# Fitting a nanobody to an acid-rich patch of glycerol dehydrogenase

Carboxylates are comfortable in water, and a binder that covers them has to offer something in return. This site on a Lactobacillaceae glycerol dehydrogenase has several, mixed with histidines and nonpolar residues across helices and loops. The problem is to satisfy the polar groups while fitting closely around everything else.

The target sequence: MVDYNLLLSTPHNFFVAGIGDTLAKWYEMDGITRDKVDQLKAYGQLSRAAAKTIQKILFKDAEQALADLDAGRDTPAFEAVADTIIGLAGEVGGFGGIDGRAAGAHATHNGLSYLPETHAILHGSKVAYGILVQLAETGDDTEIRNLIPFYEKIGLPLNLEDLHVTDQVDEKIKQVAEFAAKPDETFILVDPTLTPAKVADAMTKVEQVTSEPAA

The starting nanobody: QVQLQESGGGLVQAGGSLTLSCAVSGLTSSNYIMGWFRQAPGKEREFVAAIRVRSGTTYYTDSVKGRFTISRDNAKNTVFLQMNSLKPEDTAVYYCAAVPTVELGNLFDPNSYKYWGQGTQVTVSS

Modelled complex:
Amino acid sequence: MVDYNLLLSTPHNFFVAGIGDTLAKWYEMDGITRDKVDQLKAYGQLSRAAAKTIQKILFKDAEQALADLDAGRDTPAFEAVADTIIGLAGEVGGFGGIDGRAAGAHATHNGLSYLPETHAILHGSKVAYGILVQLAETGDDTEIRNLIPFYEKIGLPLNLEDLHVTDQVDEKIKQVAEFAAKPDETFILVDPTLTPAKVADAMTKVEQVTSEPAA
Amino acid sequence: QVQLQESGGGLVQAGGSLTLSCAVSGLTSSNYIMGWFRQAPGKEREFVAAIRVRSGTTYYTDSVKGRFTISRDNAKNTVFLQMNSLKPEDTAVYYCAAVPTVELGNLFDPNSYKYWGQGTQVTVSS
Repeated sequence: MVDYNLLLSTPHNFFVAGIGDTLAKWYEMDGITRDKVDQLKAYGQLSRAAAKTIQKILFKDAEQALADLDAGRDTPAFEAVADTIIGLAGEVGGFGGIDGRAAGAHATHNGLSYLPETHAILHGSKVAYGILVQLAETGDDTEIRNLIPFYEKIGLPLNLEDLHVTDQVDEKIKQVAEFAAKPDETFILVDPTLTPAKVADAMTKVEQVTSEPAA
Repeated sequence: QVQLQESGGGLVQAGGSLTLSCAVSGLTSSNYIMGWFRQAPGKEREFVAAIRVRSGTTYYTDSVKGRFTISRDNAKNTVFLQMNSLKPEDTAVYYCAAVPTVELGNLFDPNSYKYWGQGTQVTVSS
């Protein structure tokens, strides 16, 4: 099914963005469903299991797959990550319905996309930053810290400076947060009490947590 | 505006060593890749080494592996290329280059790098 030799010609940043977008499948699914796991129907349970498998494979193999891409080498690690990006991400959406499509990471991406300075940054890399914002909003600071070494190793953005947002930062945080918290965006699926202020506080928390020295 | 400034080039006998440095100013992100490329007369620029500044991950072309070491001093925004066991075939103008990590297309392709220094000559006599 997957033509791995064709995928080896993928630009480095496109493959990194693919990893980031695909990683969001777990974090968004978990954000929506963690408090209702016992209530999920059969396809929802399968979708959540597939999303967890995505996280497991990416944490295990993404760094090696990226090195193999850079070297032009078709390896088991490269194939595992490629299959995850191309195939498993779609299964989460297909079986999960609304629970498997989008939440805080994508809503944050959508808000960021209105900032012209982020246009050089690919969709999946902005989504990966949005994972950190969702985790901050739900109080999952430990998981943000667990993700930092992974983001550093493969080149995902950790903060607004990495997204080229360096001036009028407080105003731009507010703008992104207002968009991401809209009732017709998907972040509210994670927190029905979501407000623009909660998202702005989450973005500020990401700046704080990702600026801490490693222990 | 982004500025890259190489230093450390010169004349050295085969088997000798040189250290190149590249000072970087004006970048708006600390999440970038620094690379060294070289160009011998009549040849195209070719990849030598690169480092992911934030993580410290390094890459080398096969012909320099084990002889050259790329390293960084993030406090000074400076990247170094330690060149040991130099050969006449290493004679070239050495360029440092940089690109934000989120914009990198191909690590080995000079066209993927956004910012360039002016180059420093390394000459290895036999």

Residues are numbered sequentially along each chain, not by an antibody scheme. All structures and outcomes here are computed, and none is measured. Each design makes one substitution in the reference, the best binder so far, which at first is the starting sequence.

## R54F in CDR2

Carrying R54F, the binder is probably much weaker than the reference. The binder's R54 lies against the target's E152 and forms a salt bridge with D162. Phenylalanine offers these acids neither charge nor hydrogen bonds, and the variant has no reliable pose. Losing arginine's pairing with D162 is the likely cost.

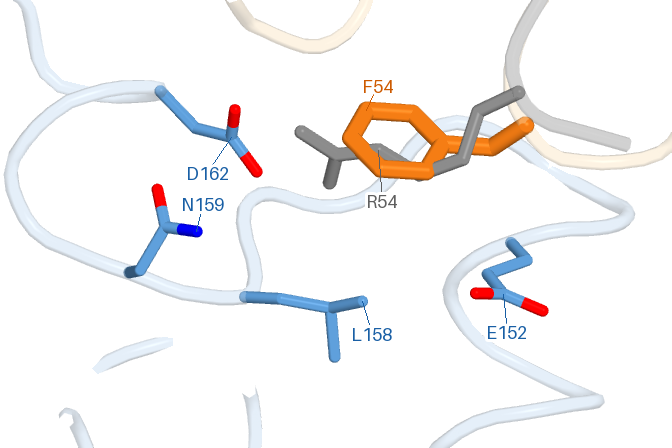
R54F laid onto the earlier design's pose, with the old side chain gray, the new one orange, and target residues E152, L158, N159 and D162 blue. Throughout, dashed lines are the polar contacts of just the one model drawn; the discussion ignores those that don't recur across predictions.

## N31K in CDR1

As a result of N31K, much of the predicted affinity is lost. The binder's N31 rests against the target's D162, so a positive charge looks attractive here, yet the lysine variant cannot be placed with confidence. The longer side chain may not fit, or may crowd an acid already paired with the binder's R54.

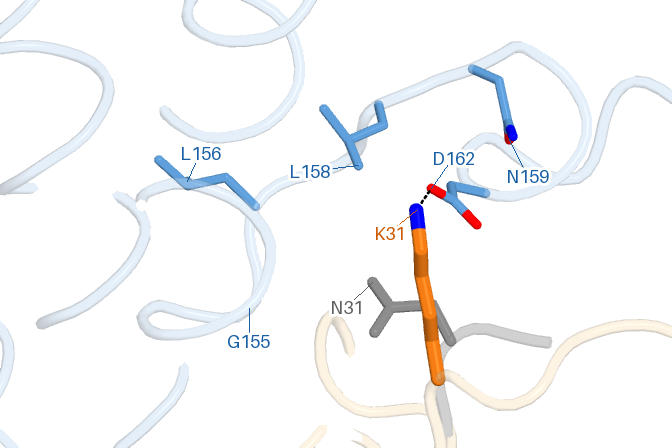
N31K near the target's G155, L156, L158, N159 and D162.

## L104G in CDR3

Once L104G is in the sequence, affinity is expected to be lower. The binder's L104 leans on the target's H12 while its backbone hydrogen bonds to that of N13. Glycine removes the side chain and loosens the loop, either of which could explain the loss and the uncertain pose.

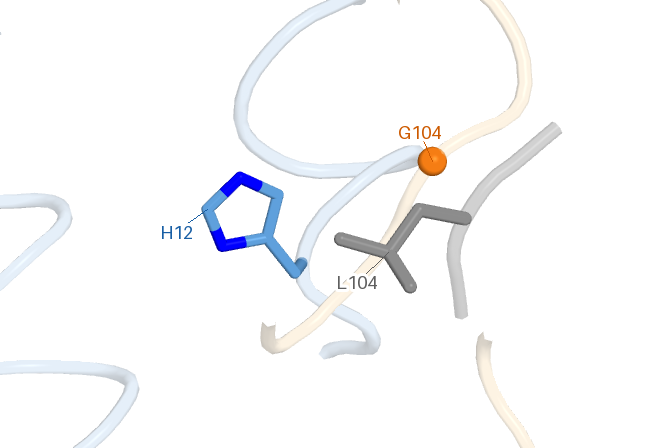
L104G beside the target's H12.

## L104I in CDR3

With L104I, the binder is again probably weaker than the reference, and its placement is unresolved. Isoleucine matches leucine in size and greasiness but branches closer to the backbone. Together with the glycine result, this suggests that leucine's particular shape suits the target's H12 and the backbone pairing next to it.

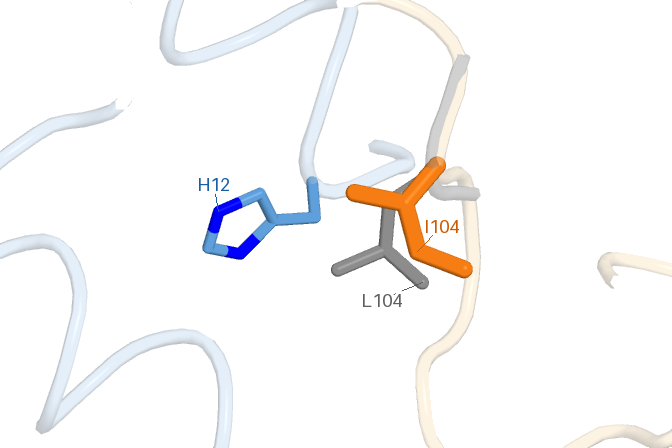
L104I with target residue H12.

## R54L in CDR2

R54L brings a large loss of computed affinity. Leucine might replace some of arginine's nonpolar contact with the target's E152, but it cannot form the salt bridge to D162. As with phenylalanine, no dependable binding mode emerges.

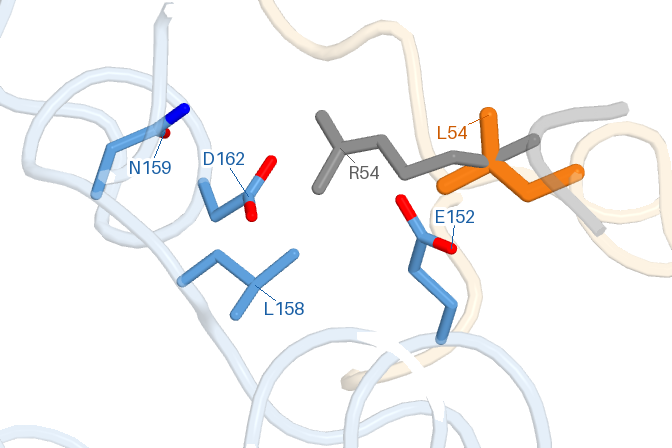
R54L among the target's E152, L158, N159 and D162.

## F108P in CDR3

Once F108P is made, predicted affinity is far lower. The binder's F108 sets its ring against the target's helical D70. Proline removes that broad surface and restricts the backbone, and either change could be why the model no longer settles on a pose.

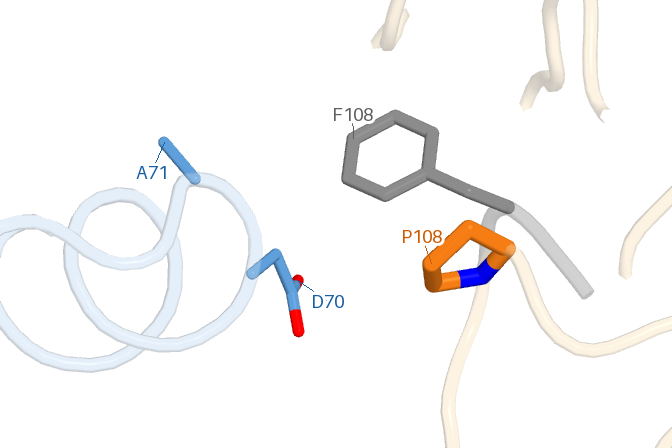
F108P next to the target's D70 and A71.

## F108Y in CDR3

Carrying F108Y, the binder is probably stronger than the reference. Tyrosine keeps the ring against the target's D70, and elsewhere the binder's N31 gains a hydrogen bond to the backbone of the target's G155. The hydroxyl may suit these polar surroundings, although it shows no hydrogen bond of its own to the target. This design becomes the reference.

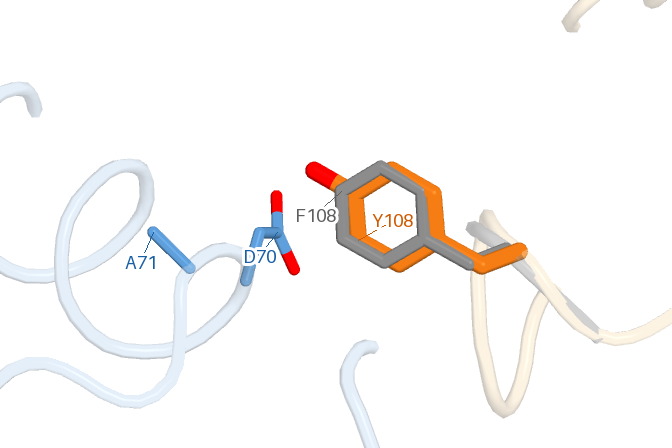
F108Y alongside target residues D70 and A71.

## P100I in CDR3

As a result of P100I, predicted affinity falls sharply. The binder's P100 touches the target's H164, and with isoleucine the complex is too uncertain to interpret. Proline's ring may hold CDR3 in a useful shape, which a similarly nonpolar residue need not preserve.

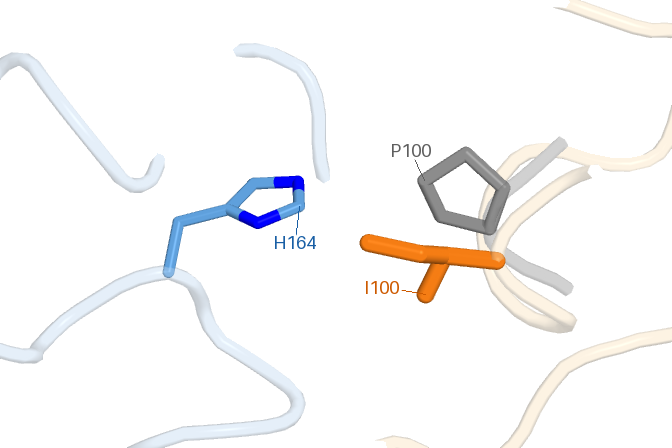
P100I near the target's H164.

## T101A in CDR3

Once T101A is in the sequence, affinity is expected to be much higher. Alanine sits against the target's G155 just as threonine does, and the differences appear around it. In the binder, R52 gains contact with the target's K153, S55 meets E152, and the backbone of V102 hydrogen bonds to N13. Meanwhile the target's H164 loses its contact with P100 and its hydrogen bond with E103.

A smaller side chain plausibly lets the loops settle more closely against the target. T101A joins F108Y in the reference.

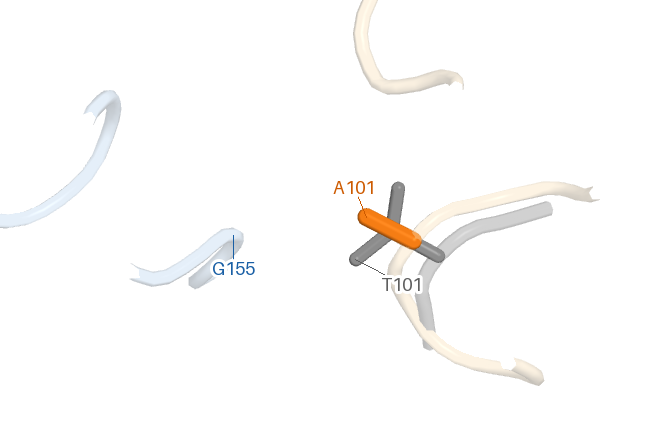
T101A facing the target's G155.

## R54Q in CDR2

With R54Q, the binder is probably far weaker than the updated reference, where R54 touches the target's E152 and L158 and still pairs with D162. Glutamine can donate hydrogen bonds, but it is shorter and neutral, and the variant lacks a convincing pose. Polarity alone seems insufficient.

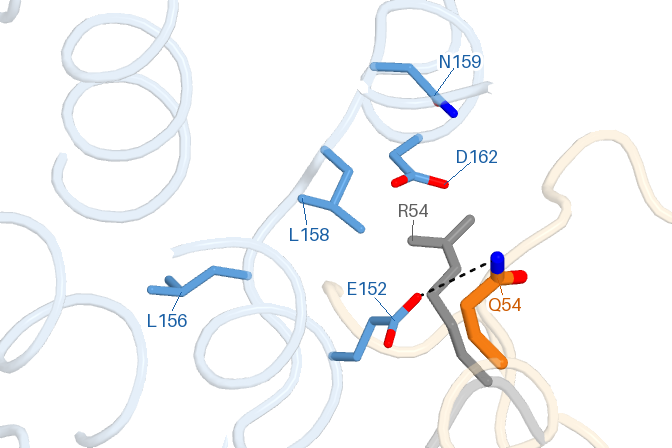
R54Q with the target's E152, L156, L158, N159 and D162.

## R54K in CDR2

R54K costs a great deal of predicted affinity, and the binder's position is again uncertain. Lysine preserves the positive charge, so charge alone cannot explain what arginine provides. Its longer reach and flat guanidinium group, with several hydrogen bond donors, are probably what let it engage the target's D162 while lying along E152 and L158.

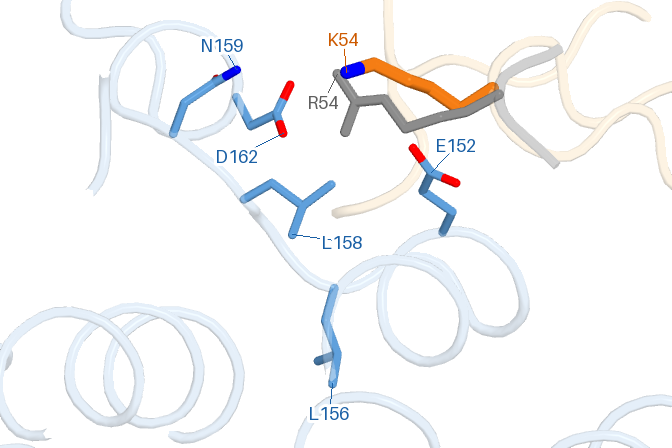
R54K amid target residues E152, L156, L158, N159 and D162.

## G105T in CDR3

Once G105T is introduced, computed affinity is essentially unchanged. Threonine preserves glycine's backbone hydrogen bond with the target's H12 and adds a contact with P11. There is apparently room for a side chain, but filling it brings no clear benefit, and the reference keeps glycine.

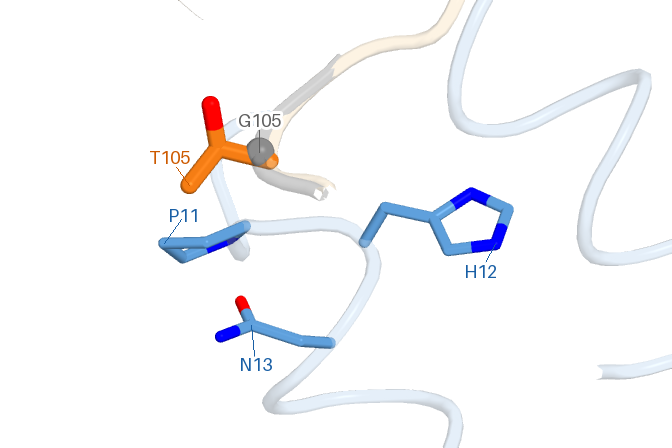
G105T beside the target's P11, H12 and N13.

## E103D in CDR3

Carrying E103D, the binder is probably stronger than the reference. The binder's E103 by now only grazes the target's N13 and H164, and aspartate retains just the faint contact with N13. These contacts do not explain the gain, though a shorter acid might suit the loop's conformation. E103D is carried into the reference.

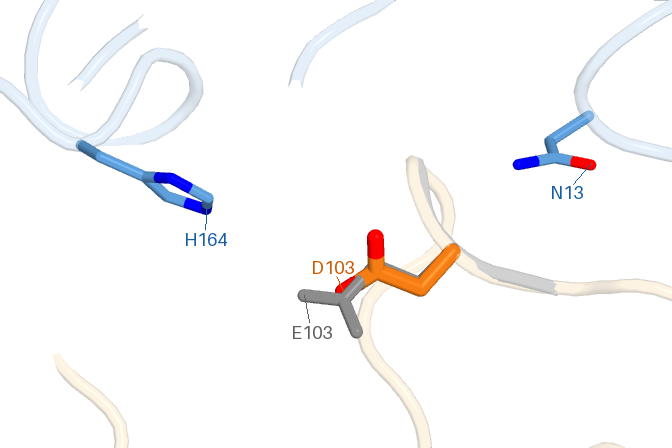
E103D with the target's N13 and H164.

## Y108K in CDR3

As a result of Y108K, modelled affinity drops steeply. Tyrosine covers the target's D70 and A71, whereas lysine only brushes D70 despite their opposite charges. The binder's N31 loses its hydrogen bond and contact with the target's G155, and R52 loses its hydrogen bond to the K153 backbone.

New contacts from the binder's N31 to D162 and V102 to P157 do not compensate. An aromatic ring at 108 seems to help seat the whole binder.

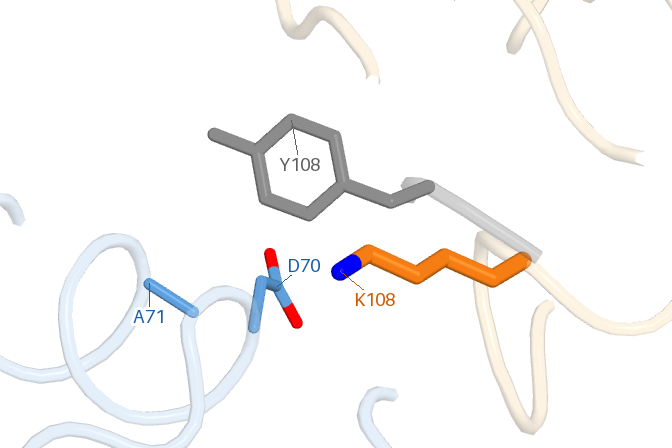
Y108K near the target's D70 and A71.

## T57S in CDR2

With T57S in the sequence, affinity is expected to stay about level. Threonine scarcely reaches the target's E63, while serine hydrogen bonds to it, and the backbone of the binder's L107 gains a hydrogen bond to D70. Such bonds may do little more than replace those made with water. The reference keeps threonine.

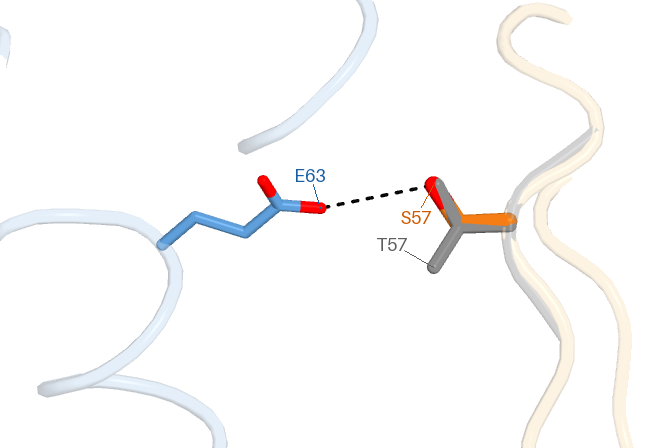
T57S next to the target's E63.

## S29G in CDR1

Carrying S29G, the binder is probably no different in strength from the reference. Serine's hydrogen bond to the target's D162 disappears, glycine only skims E161, and the binder's N31 comes to rest against D162. That hydrogen bond looks dispensable, but with nothing gained overall, serine stays.

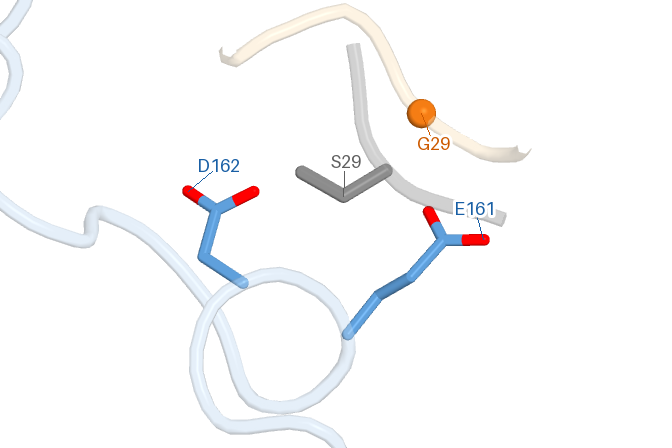
S29G near target residues E161 and D162.

## D103F in CDR3

As a result of D103F, predicted affinity is lost. Where aspartate hardly meets the target's N13, phenylalanine reaches A120, I121 and H164, and the binder's N31 picks up contact with D162. Farther along CDR3, however, N106 loses contact with the target's D70 and Y108 with A71. The bulky ring may win its own contacts by pulling the loop away from more useful ones, and aspartate is retained.

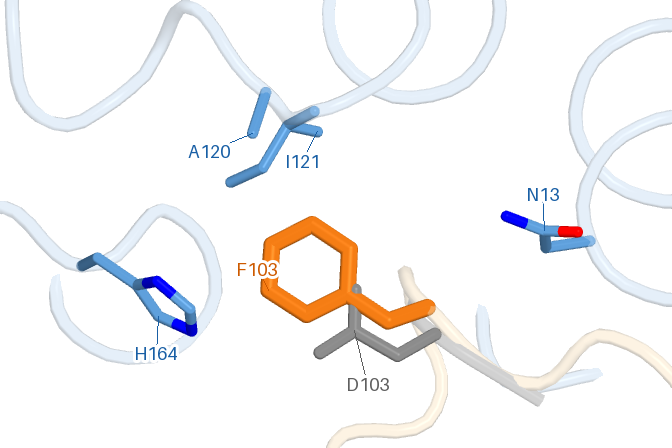
D103F with the target's N13, A120, I121 and H164.

## The resulting design

The best design combines F108Y, T101A and E103D. It is predicted to bind much more strongly than the starting nanobody, with a confidently modelled interface.

Its sequence: QVQLQESGGGLVQAGGSLTLSCAVSGLTSSNYIMGWFRQAPGKEREFVAAIRVRSGTTYYTDSVKGRFTISRDNAKNTVFLQMNSLKPEDTAVYYCAAVPAVDLGNLYDPNSYKYWGQGTQVTVSS

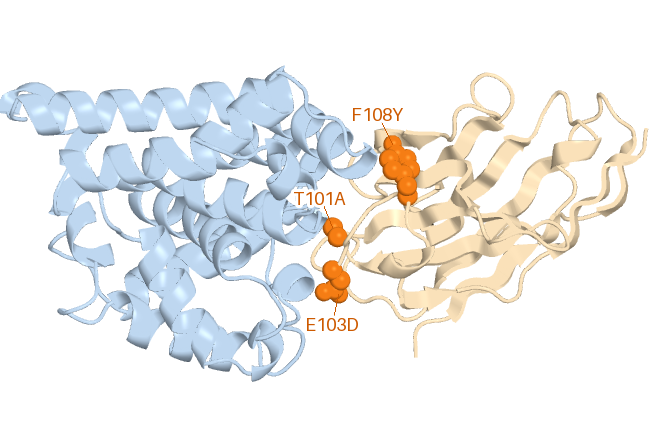
The final complex, with the target pale blue, the binder pale orange, and side chains that differ from the start as orange spheres.

## What this target wants from a binder

The predictions favor arginine at binder position 54, paired with the target's D162, and even lysine is no substitute. Nearby, the binder's N31 and R52 hydrogen bond to the target's backbone at G155 and K153. In CDR3, the backbones of residues 102, 104 and 105 engage the target's H12 and N13, with leucine preferred at 104.

They also favor proline at binder position 100, a small alanine at 101 opposite the target's G155, and a short acid at 103. Position 108 wants an aromatic ring over the target's D70 and A71, preferably tyrosine. Binder positions 29, 57 and 105 tolerate the modest changes tried.

The computed results argue against placing lysine at 31 or 108 simply because an acid is near, putting proline at 108, or adding a bulky ring at 103. On this surface, well-fitted side chains that preserve the surrounding contacts appear to matter more than added charge or extra contacts.